The target is a bacterial MPN domain-containing protein.

Target sequence: MLYFSKKIYEEMISHAKEIYPHEVCGALVGELQSKFKGREQEISKNVLKIYRMENINKDRAHDRYEINPKELLKIEKEASADGLQVIGFYHSHPDHPDRPSGFDRERGWPSYAYIIISVRNGKDISVKSWTFDEETEPFREEEMRIIN

Starting minibinder sequence: MSREDKFEMYRFMMRLAAELAGGITDEEYVELKRAFRRAMKKAKSVEEVVEKAQRLAEDFRRQ

Predicted starting complex, target first:
């Protein structure tokens, strides 16, 4: 379950719309907790802030983005200093669905949230979050909740 | 092992992979992720995963 404020949701959307028709990406920073419901552990992710990141992919494919590793490491250090951590990422799909590509799956890490923002014609927004628990599993849709 | 412990291990491995990303190919990156996955399946603790992941990263640096 992924939680974030309306302000954070709108900031991600604004980023995707500002840079359309190019892909954007960023980091989700916040808290992660687990609880047992019966025999199964559930993960709760609370997004408290985001960082816009440079998409370093220069081959201009609309379904392909590349995170700058140096930026990621810097964001991790800043999050730790605040008692938080990177819990996921977002990126946009200009004129394509809010579904992960094969490329997205290959580069994904288990347990992280992957928000995909579809921006069609620069204005038509659809957003989904995706995750997986084991490297052998496909992405599954993760429920999102906007709070406040 | 809790889901929080698993997440911490993936976070550590992701950081190691990010430190290497400028010096390895995309194919090597995928191989590193597979090696990390195998290390996690065999490890009995977070400490074992950390130790094995560091050794794997060092081996990739020597290539």
């Amino acid at each position: 379950m992924l939680y974030f404020s309306k302000k954070i949701y709108e900031e991600m959307i604004s980023h995707a719309k500002e840079i359309y028709p190019h892909e954007v990406c960023g980091a989700l920073v916040g808290e992660l907790q687990s609880k047992f419901k019966g025999r199964e552990q559930e993960i709760s992710k609370n997004v408290l802030k985001i960082y816009r990141m440079e998409n370093i992919n220069k081959d201009r494919a609309h379904d392909r983005y590349e995170i700058n590793p140096k930026e990621l490491l810097k964001i991790e250090k800043e999050a730790s200093a605040d008692g938080l951590q990177v819990i996921g990422f977002y990126h946009s799909h200009p004129d394509h669905p809010d579904r992960p590509s094969g490329f997205d799956r290959e580069r994904g890490w288990p347990s992280y949230a992957y928000i995909i923002i579809s921006v069609r014609n620069g204005k038509d927004i659809s957003v989904k979050s995706w995750t997986f628990d084991e490297e052998t599993e496909p992405f599954r849709e993760e429920e999102m909740r906007i709070i406040n | 092992m809790s889901r929080e412990d698993k997440f911490e291990m993936y976070r550590f491995m992701m950081r190691l992979a990010a430190e290497l990303a400028g010096g390895i190919t995309d194919e090597e990156y995928v191989e590193l992720k597979r090696a990390f996955r195998r290390a996690m399946k065999k490890a009995k603790s977070v400490e074992e995963v950390v130790e094995k992941a560091q050794r794997l990263a060092e081996d990739f640096r020597r290539q």

All structures and binding outcomes here are computational predictions, and none comes from an assay.

## Variant 1: K6F/E19T

The starting design is the first reference, the running best against which a variant is judged. In its first helix, Lys6 forms a salt bridge with target Glu134, and Glu19 rests against target Leu73. Does K6F/E19T push predicted affinity up or down?

Prediction: Far down. No reliable bound arrangement emerges. Losing the salt bridge may matter, as may threonine's poor fit to helices, but the edits cannot be separated.

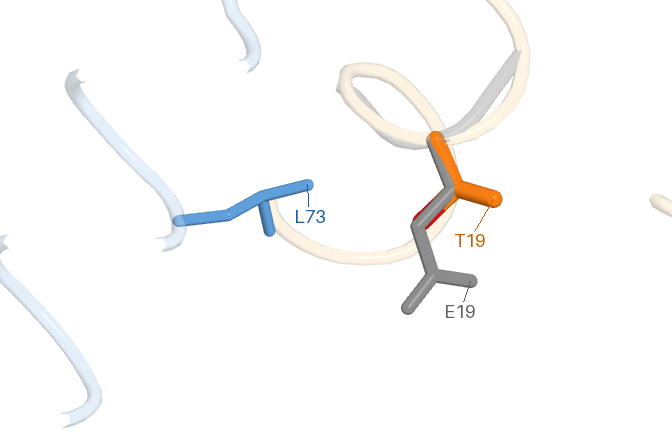
E19T overlaid on the reference pose beside Leu73, with the old side chain gray, the new one orange and target residues blue. Here and below, any dashes link polar atoms that lie close in one sampled model; the text goes by what most predictions agree on, which may be fewer bonds.

## Variant 2: R3P/R15L

Binder Arg3 contacts target Gln41 and Ile43, hydrogen-bonds to Gln41 and pairs with Asp133, but lies near the target's positive Arg140. Binder Arg15 touches target Leu73 and Glu76. Would R3P/R15L disrupt binding?

Prediction: No, it enhances binding, and this becomes the reference. Pro3 nestles against target Ser34, Gln41 and Ile43, while Leu15 keeps the Glu76 contact. Proline suits a helix's start and removes a possible repulsion, though either edit could be responsible.

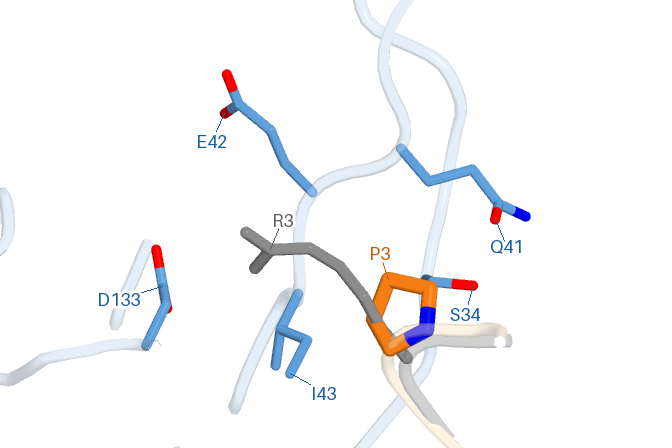
R3P with target Ser34, Gln41, Ile43 and Asp133.

## Variant 3: P3N/K33Y

Binder Pro3 meets target Ser34, Gln41 and Ile43. Lys33, in the binder's second helix, lies against target Trp109 and near Arg107. Good or bad for binding: P3N/K33Y?

Prediction: Very bad. The binder finds no dependable placement. Asparagine may pack less well than proline, or tyrosine may crowd the target's loop.

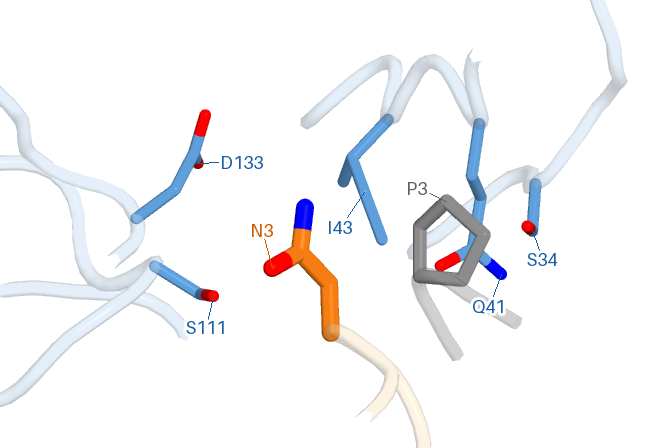
P3N with target Ser34, Gln41 and Ile43.

## Variant 4: F7M/Y10F

Binder Phe7 sits among target Leu32, Gln85, Ile87, Ser111 and Tyr112, and binder Tyr10 touches target Pro110. Is the interaction likely to be reinforced by F7M/Y10F?

Prediction: No, likely undermined. The binder shifts: Met7 lacks the Gln85 and Ile87 contacts, Phe10 moves to target Leu72, Phe89, Trp109 and Tyr112, and binder Pro3 and Glu4 leave Ser34. The more hydrophobic ring may draw the helix out of place.

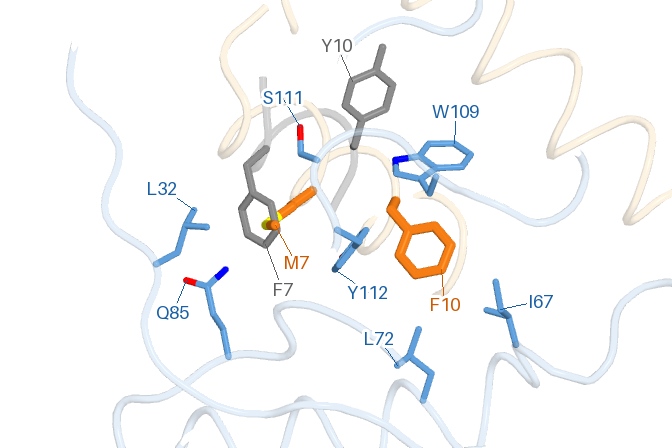
F7M/Y10F with target Leu32, Leu72, Trp109 and Tyr112.

## Variant 5: E19Q/K42E

Binder Glu19 touches target Leu73, while Lys42, in the second helix, has no lasting partner. Does E19Q/K42E favour or disfavour binding?

Prediction: It does neither. Gln19 keeps the contact, Glu42 stays unengaged, and binder Arg11 gains a hydrogen bond to target Ser80. Length probably matters more than charge beside a leucine.

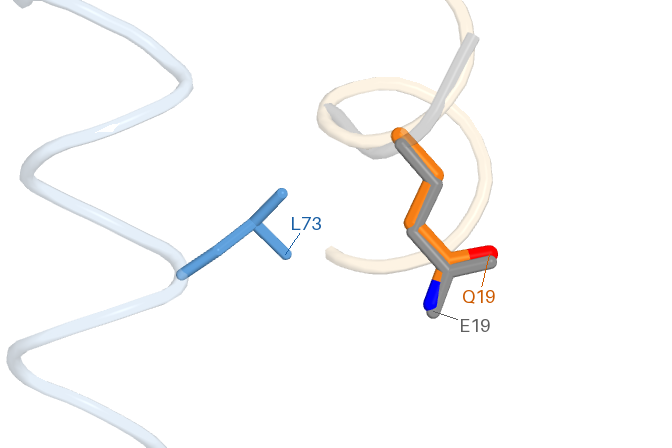
E19Q beside target Leu73.

## Variant 6: E8R/K33V

Binder Glu8 grazes target Gln85, and binder Lys33 lies on target Trp109, near the like-charged Arg107. In your opinion, does E8R/K33V raise or lower predicted affinity?

Prediction: Neither, it seems. Val33 still meets Trp109, Arg8 finds no stable partner, and binder Pro3 loses target Ser34. Lysine's charge appears dispensable in this reference.

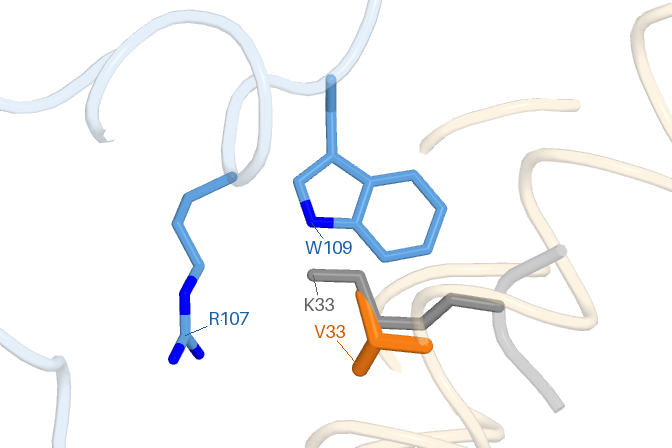
K33V with target Arg107 and Trp109.

## Variant 7: M13I/E19V

Binder Met13 leans on target Trp109, and binder Glu19 on target Leu73. Would M13I/E19V disrupt binding?

Prediction: Yes, severely. No convincing complex forms. Both new side chains branch next to the backbone, which may strain the helix. That echoes the variant with Thr19, though neither isolates position 19.

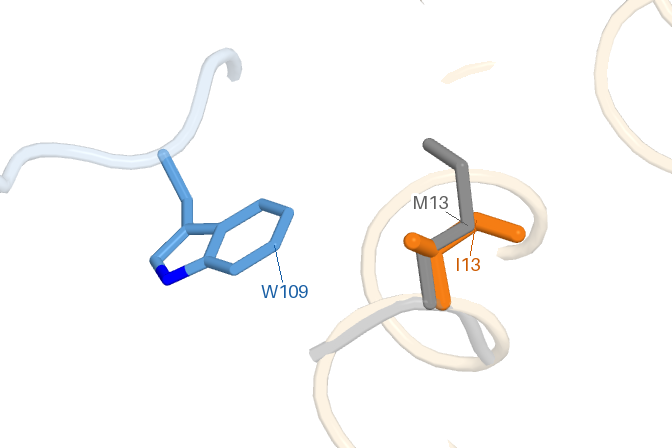
M13I beside target Trp109.

## Variant 8: E4L/Y29F

Binder Glu4 hydrogen-bonds to the backbone and side chain of target Ser34, while binder Tyr29 only brushes target Arg107. Good or bad for binding: E4L/Y29F?

Prediction: Neither good nor bad. Leu4 contacts target Leu32 and Ser34, Phe29 settles against Arg107, and binder Pro3 loses Ser34. New packing may offset the lost hydrogen bonds.

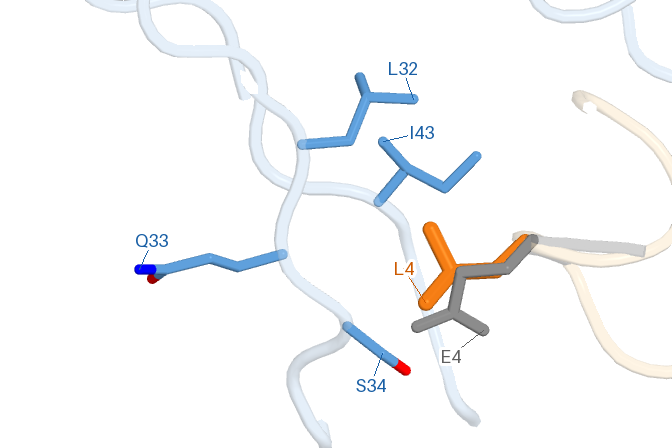
E4L with target Leu32 and Ser34.

## Variant 9: V30L

Val30, in the binder's second helix, makes no consistent contact. Is the interaction likely to be reinforced by V30L?

Prediction: No, likely left as is. Leucine reaches target Arg107, but touching a flexible, charged side chain probably adds little.

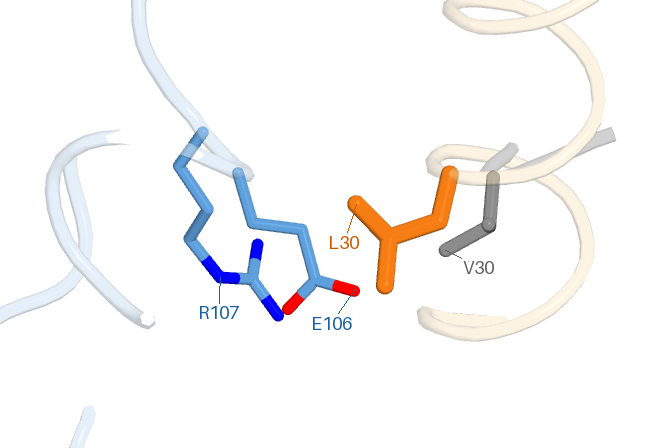
V30L with target Glu106 and Arg107.

## Variant 10: R37A

Arg37, in the binder's second helix, forms a salt bridge with target Glu135 and hydrogen-bonds to the Glu106 and Gly108 backbone, close to the positive Arg105. Does R37A favour or disfavour binding?

Prediction: It strongly favours binding and becomes the reference. Ala37 still touches Glu135. Binder Tyr29 now lies against target Arg107 and hydrogen-bonds to Trp109, and binder Arg11 bonds to target Ser80, although binder Ala18 leaves target Pro69. Removing bulk and charge near Arg105 plausibly lets the helix seat better, outweighing arginine's own bonds.

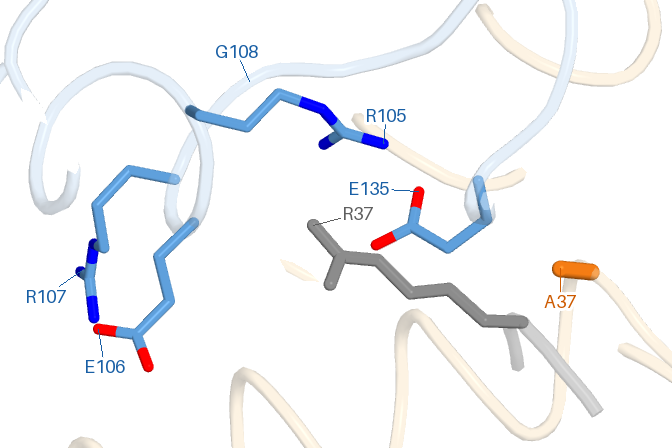
R37A with target Arg105, Glu106, Gly108 and Glu135.

## Variant 11: M14D/D26Y

Binder Met14 fills a hydrophobic patch of target Leu72, Phe89, Trp109 and Tyr112. Binder Asp26 pairs with target Arg107, near the negative Glu66. Does M14D/D26Y move predicted affinity up or down?

Prediction: Down. Asp14 hydrogen-bonds to Tyr112 but loses Leu72 and Phe89, and Tyr26 hardly reaches Arg107. Burying a charge and breaking a salt bridge could both contribute.

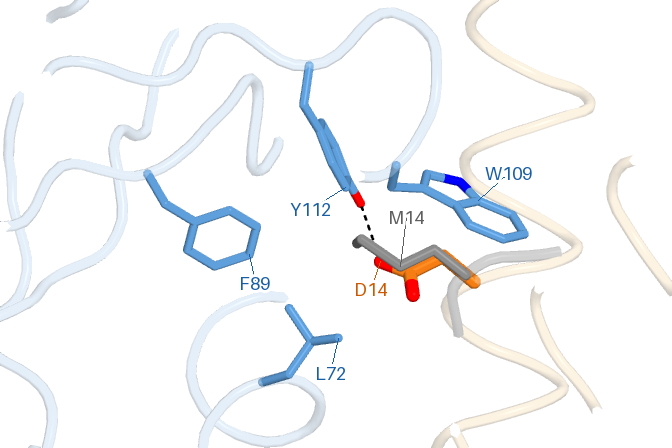
M14D with target Leu72, Phe89, Trp109 and Tyr112.

## Variant 12: F7N/K33R

Binder Phe7 contacts target Leu32, Gln85, Ile87, Ser111 and Tyr112. Binder Lys33 now touches target Arg107 and Trp109, bonds to the Gly108 backbone and pairs with Glu135, near Arg105. Would F7N/K33R disrupt binding?

Prediction: Yes, badly. Asn7 gives up Ile87 and Tyr112 while hydrogen-bonding to Gln85 and Ser111. Arg33 adds a bond to the target's Glu106 backbone but loses its packing with Arg107. This pair alone cannot assign the blame.

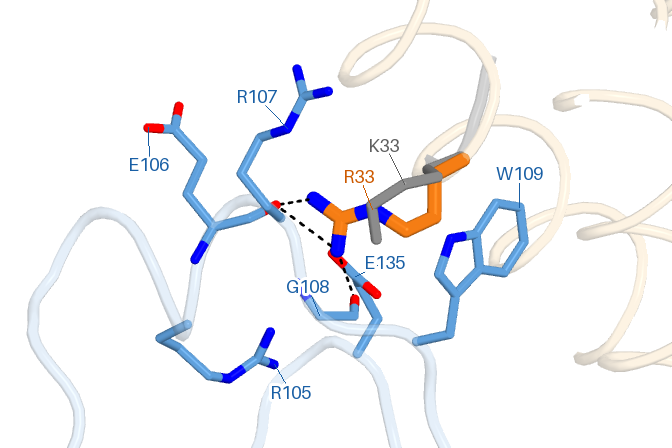
K33R with target Arg105, Arg107, Trp109 and Glu135.

## Variant 13: K33R

Binder Lys33 lies along the target's Arg107–Trp109 stretch and pairs with Glu135. Good or bad for binding: K33R alone?

Prediction: Bad. Arginine keeps the salt bridge and again bonds to the Glu106 backbone, but it leaves Arg107, and binder Tyr29 loses its packing on Trp109. Its broader tip probably fits poorly, still close to the target's positive Arg105.

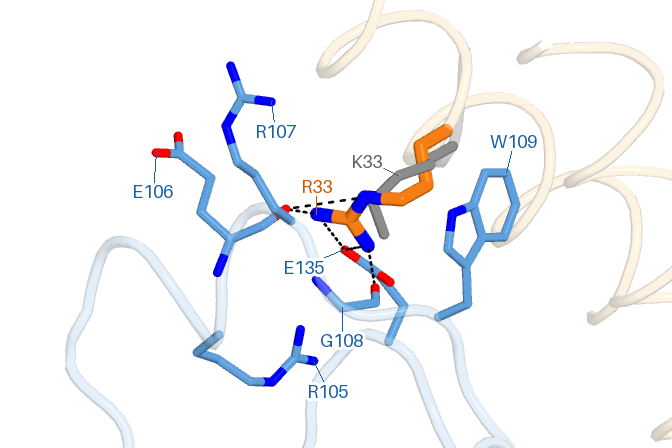
K33R with target Glu106, Arg107, Trp109 and Glu135.

## Variant 14: E8V/R11E

Binder Glu8 hydrogen-bonds to target Gln85. Binder Arg11 forms a salt bridge with target Glu76 and a hydrogen bond with Ser80. Is the interaction likely to be reinforced by E8V/R11E?

Prediction: No, likely greatly undermined. Val8 has no regular partner, and Glu11 faces Glu76 with the same charge. Attraction turned to repulsion is the likeliest cause, though the edits come together.

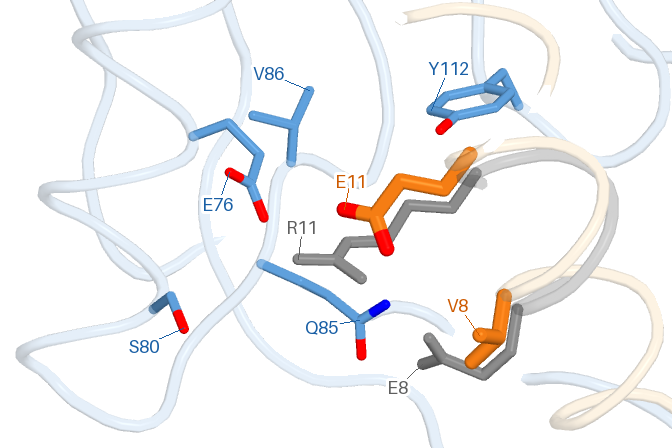
E8V/R11E with target Glu76, Ser80 and Gln85.

## Variant 15: M14F

Binder Met14 occupies the patch formed by target Leu72, Phe89, Trp109 and Tyr112. Does M14F favour or disfavour binding?

Prediction: It does neither. Phenylalanine meets the same residues. Together with the Asp14 variant, this suggests the patch wants hydrophobic bulk but is flexible about shape.

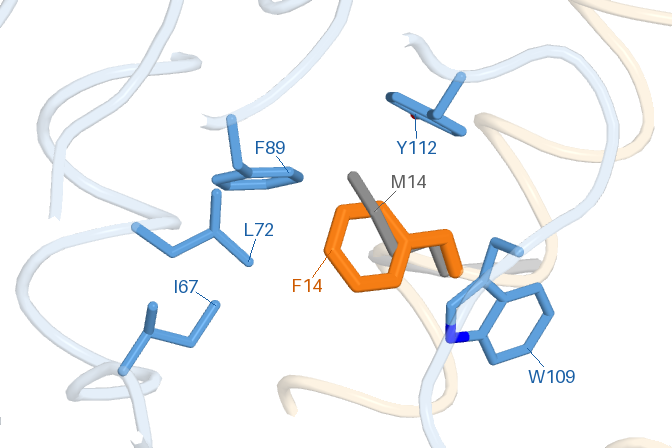
M14F with target Leu72, Phe89, Trp109 and Tyr112.

## Variant 16: S2K/V30M

Ser2, just before the binder's first helix, skims target Gln41, and binder Val30 now touches target Glu106. Would you expect S2K/V30M to push affinity up or down?

Prediction: Neither direction, it seems. Lys2 stays marginal and Met30 extends to target Arg107, while binder Glu4 and Arg11 lose hydrogen bonds to the target's Ser34 backbone and Ser80, respectively. As with leucine, extra reach at position 30 appears to bring little.

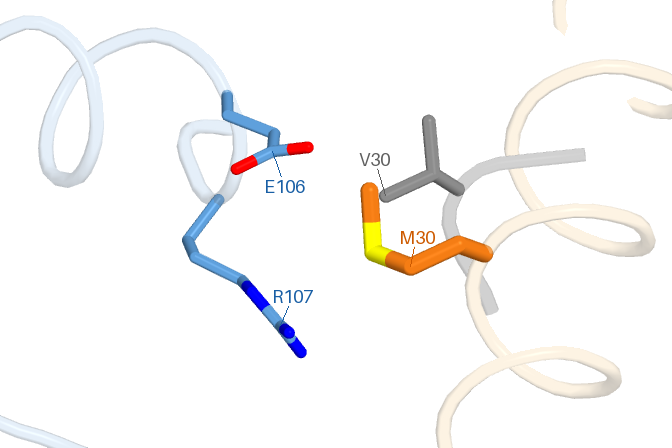
V30M with target Glu106 and Arg107.

## Variant 17: F7N

The ring of binder Phe7 lies among target Leu32, Gln85, Ile87, Ser111 and Tyr112. Would F7N alone disrupt binding?

Prediction: No, binding looks undisturbed. Asn7 keeps Leu32 and Ser111, and its hydrogen bonds to Gln85 and Ser111 may compensate for the missing ring. F7N/K33R fared worse than either edit alone, which the contacts do not clearly explain.

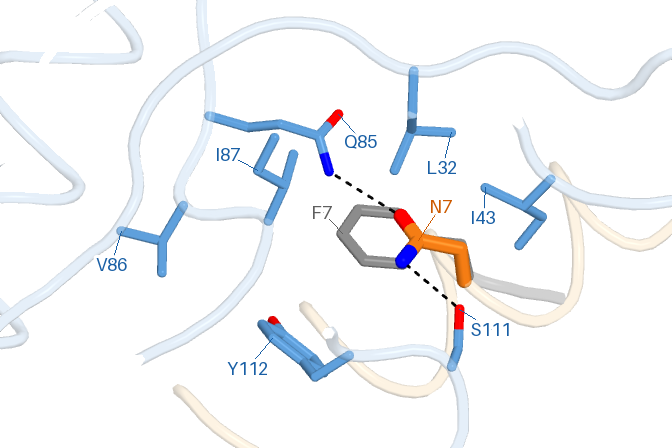
F7N with target Leu32, Gln85, Ile87 and Ser111.

## Variant 18: Y10N/M13H

Binder Tyr10 rests on target Pro110, and binder Met13 on target Trp109. Good or bad for binding: Y10N/M13H?

Prediction: Good, and this becomes the reference. Asn10 keeps Pro110 and hydrogen-bonds to its backbone and to target Ser111, while His13 stays against Trp109. Some contacts of binder Glu4 and Phe7 lapse. The short amide seems well matched to the loop's polar groups, but histidine may share the credit.

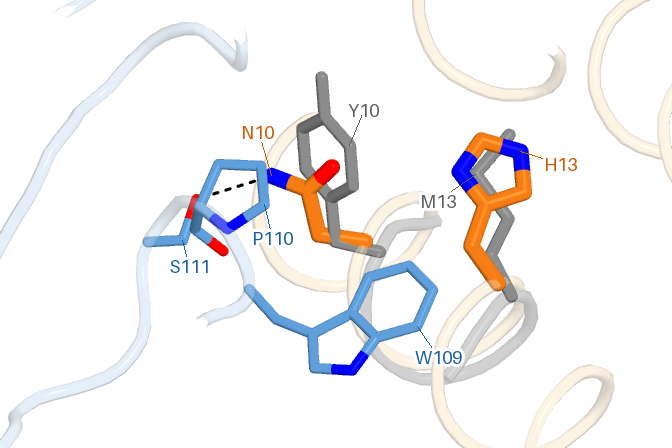
Y10N/M13H with target Trp109, Pro110 and Ser111.

## Variant 19: E19Q/R55A

Binder Glu19 touches target Leu73, and Arg55, in the third helix, has no persistent contact. Is the interaction likely to be reinforced by E19Q/R55A?

Prediction: No, likely left as is. Gln19 again preserves the contact and Ala55 remains unengaged, so neither charge appears important.

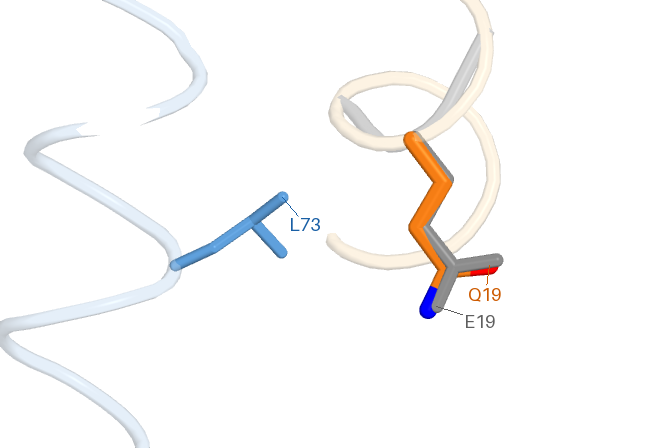
E19Q beside target Leu73.

## What the target wants

The best design overall is variant 18, which carries R3P/Y10N/M13H/R15L/R37A and is predicted to bind far better than the start, with a confidently modelled interface.

Final sequence: MSPEDKFEMNRFHMLLAAELAGGITDEEYVELKRAFARAMKKAKSVEEVVEKAQRLAEDFRRQ

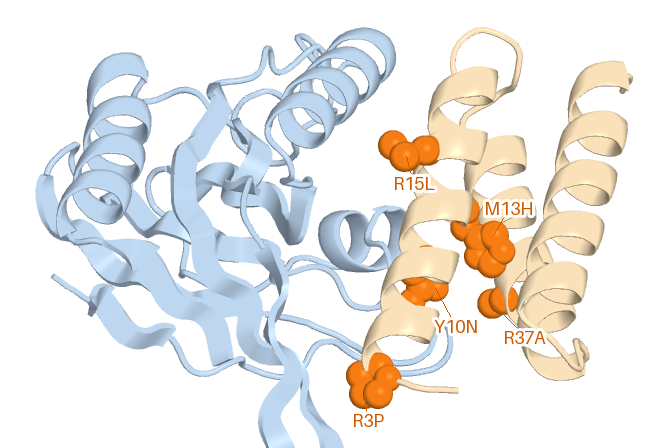
The final complex, with the target pale blue, the binder pale orange and side chains that differ from the start as orange spheres.

Along the binder's first helix, the predictions favour methionine or phenylalanine at 14 for the target's hydrophobic patch, arginine at 11 opposite target Glu76, and retaining Lys6 beside target Glu134. Position 7 accepts phenylalanine or asparagine, and 19 glutamate or glutamine. Pro3 with Leu15, and Asn10 with His13, are favoured as pairs.

Target Trp109 is the hub, surrounded by binder positions 13, 14, 17, 29, 33 and 36. In the second helix, the predictions favour small, uncharged alanine at 37, the clearest single gain, along with lysine over arginine at 33 and retaining Asp26 opposite target Arg107.

They argue against arginine at 33 or 37, near target Arg105. Less certainly, since these edits came in pairs, they disfavour acidic residues at 11 or 14, side chains branched next to the backbone at 13 or 19, and the combinations F7M/Y10F and P3N/K33Y.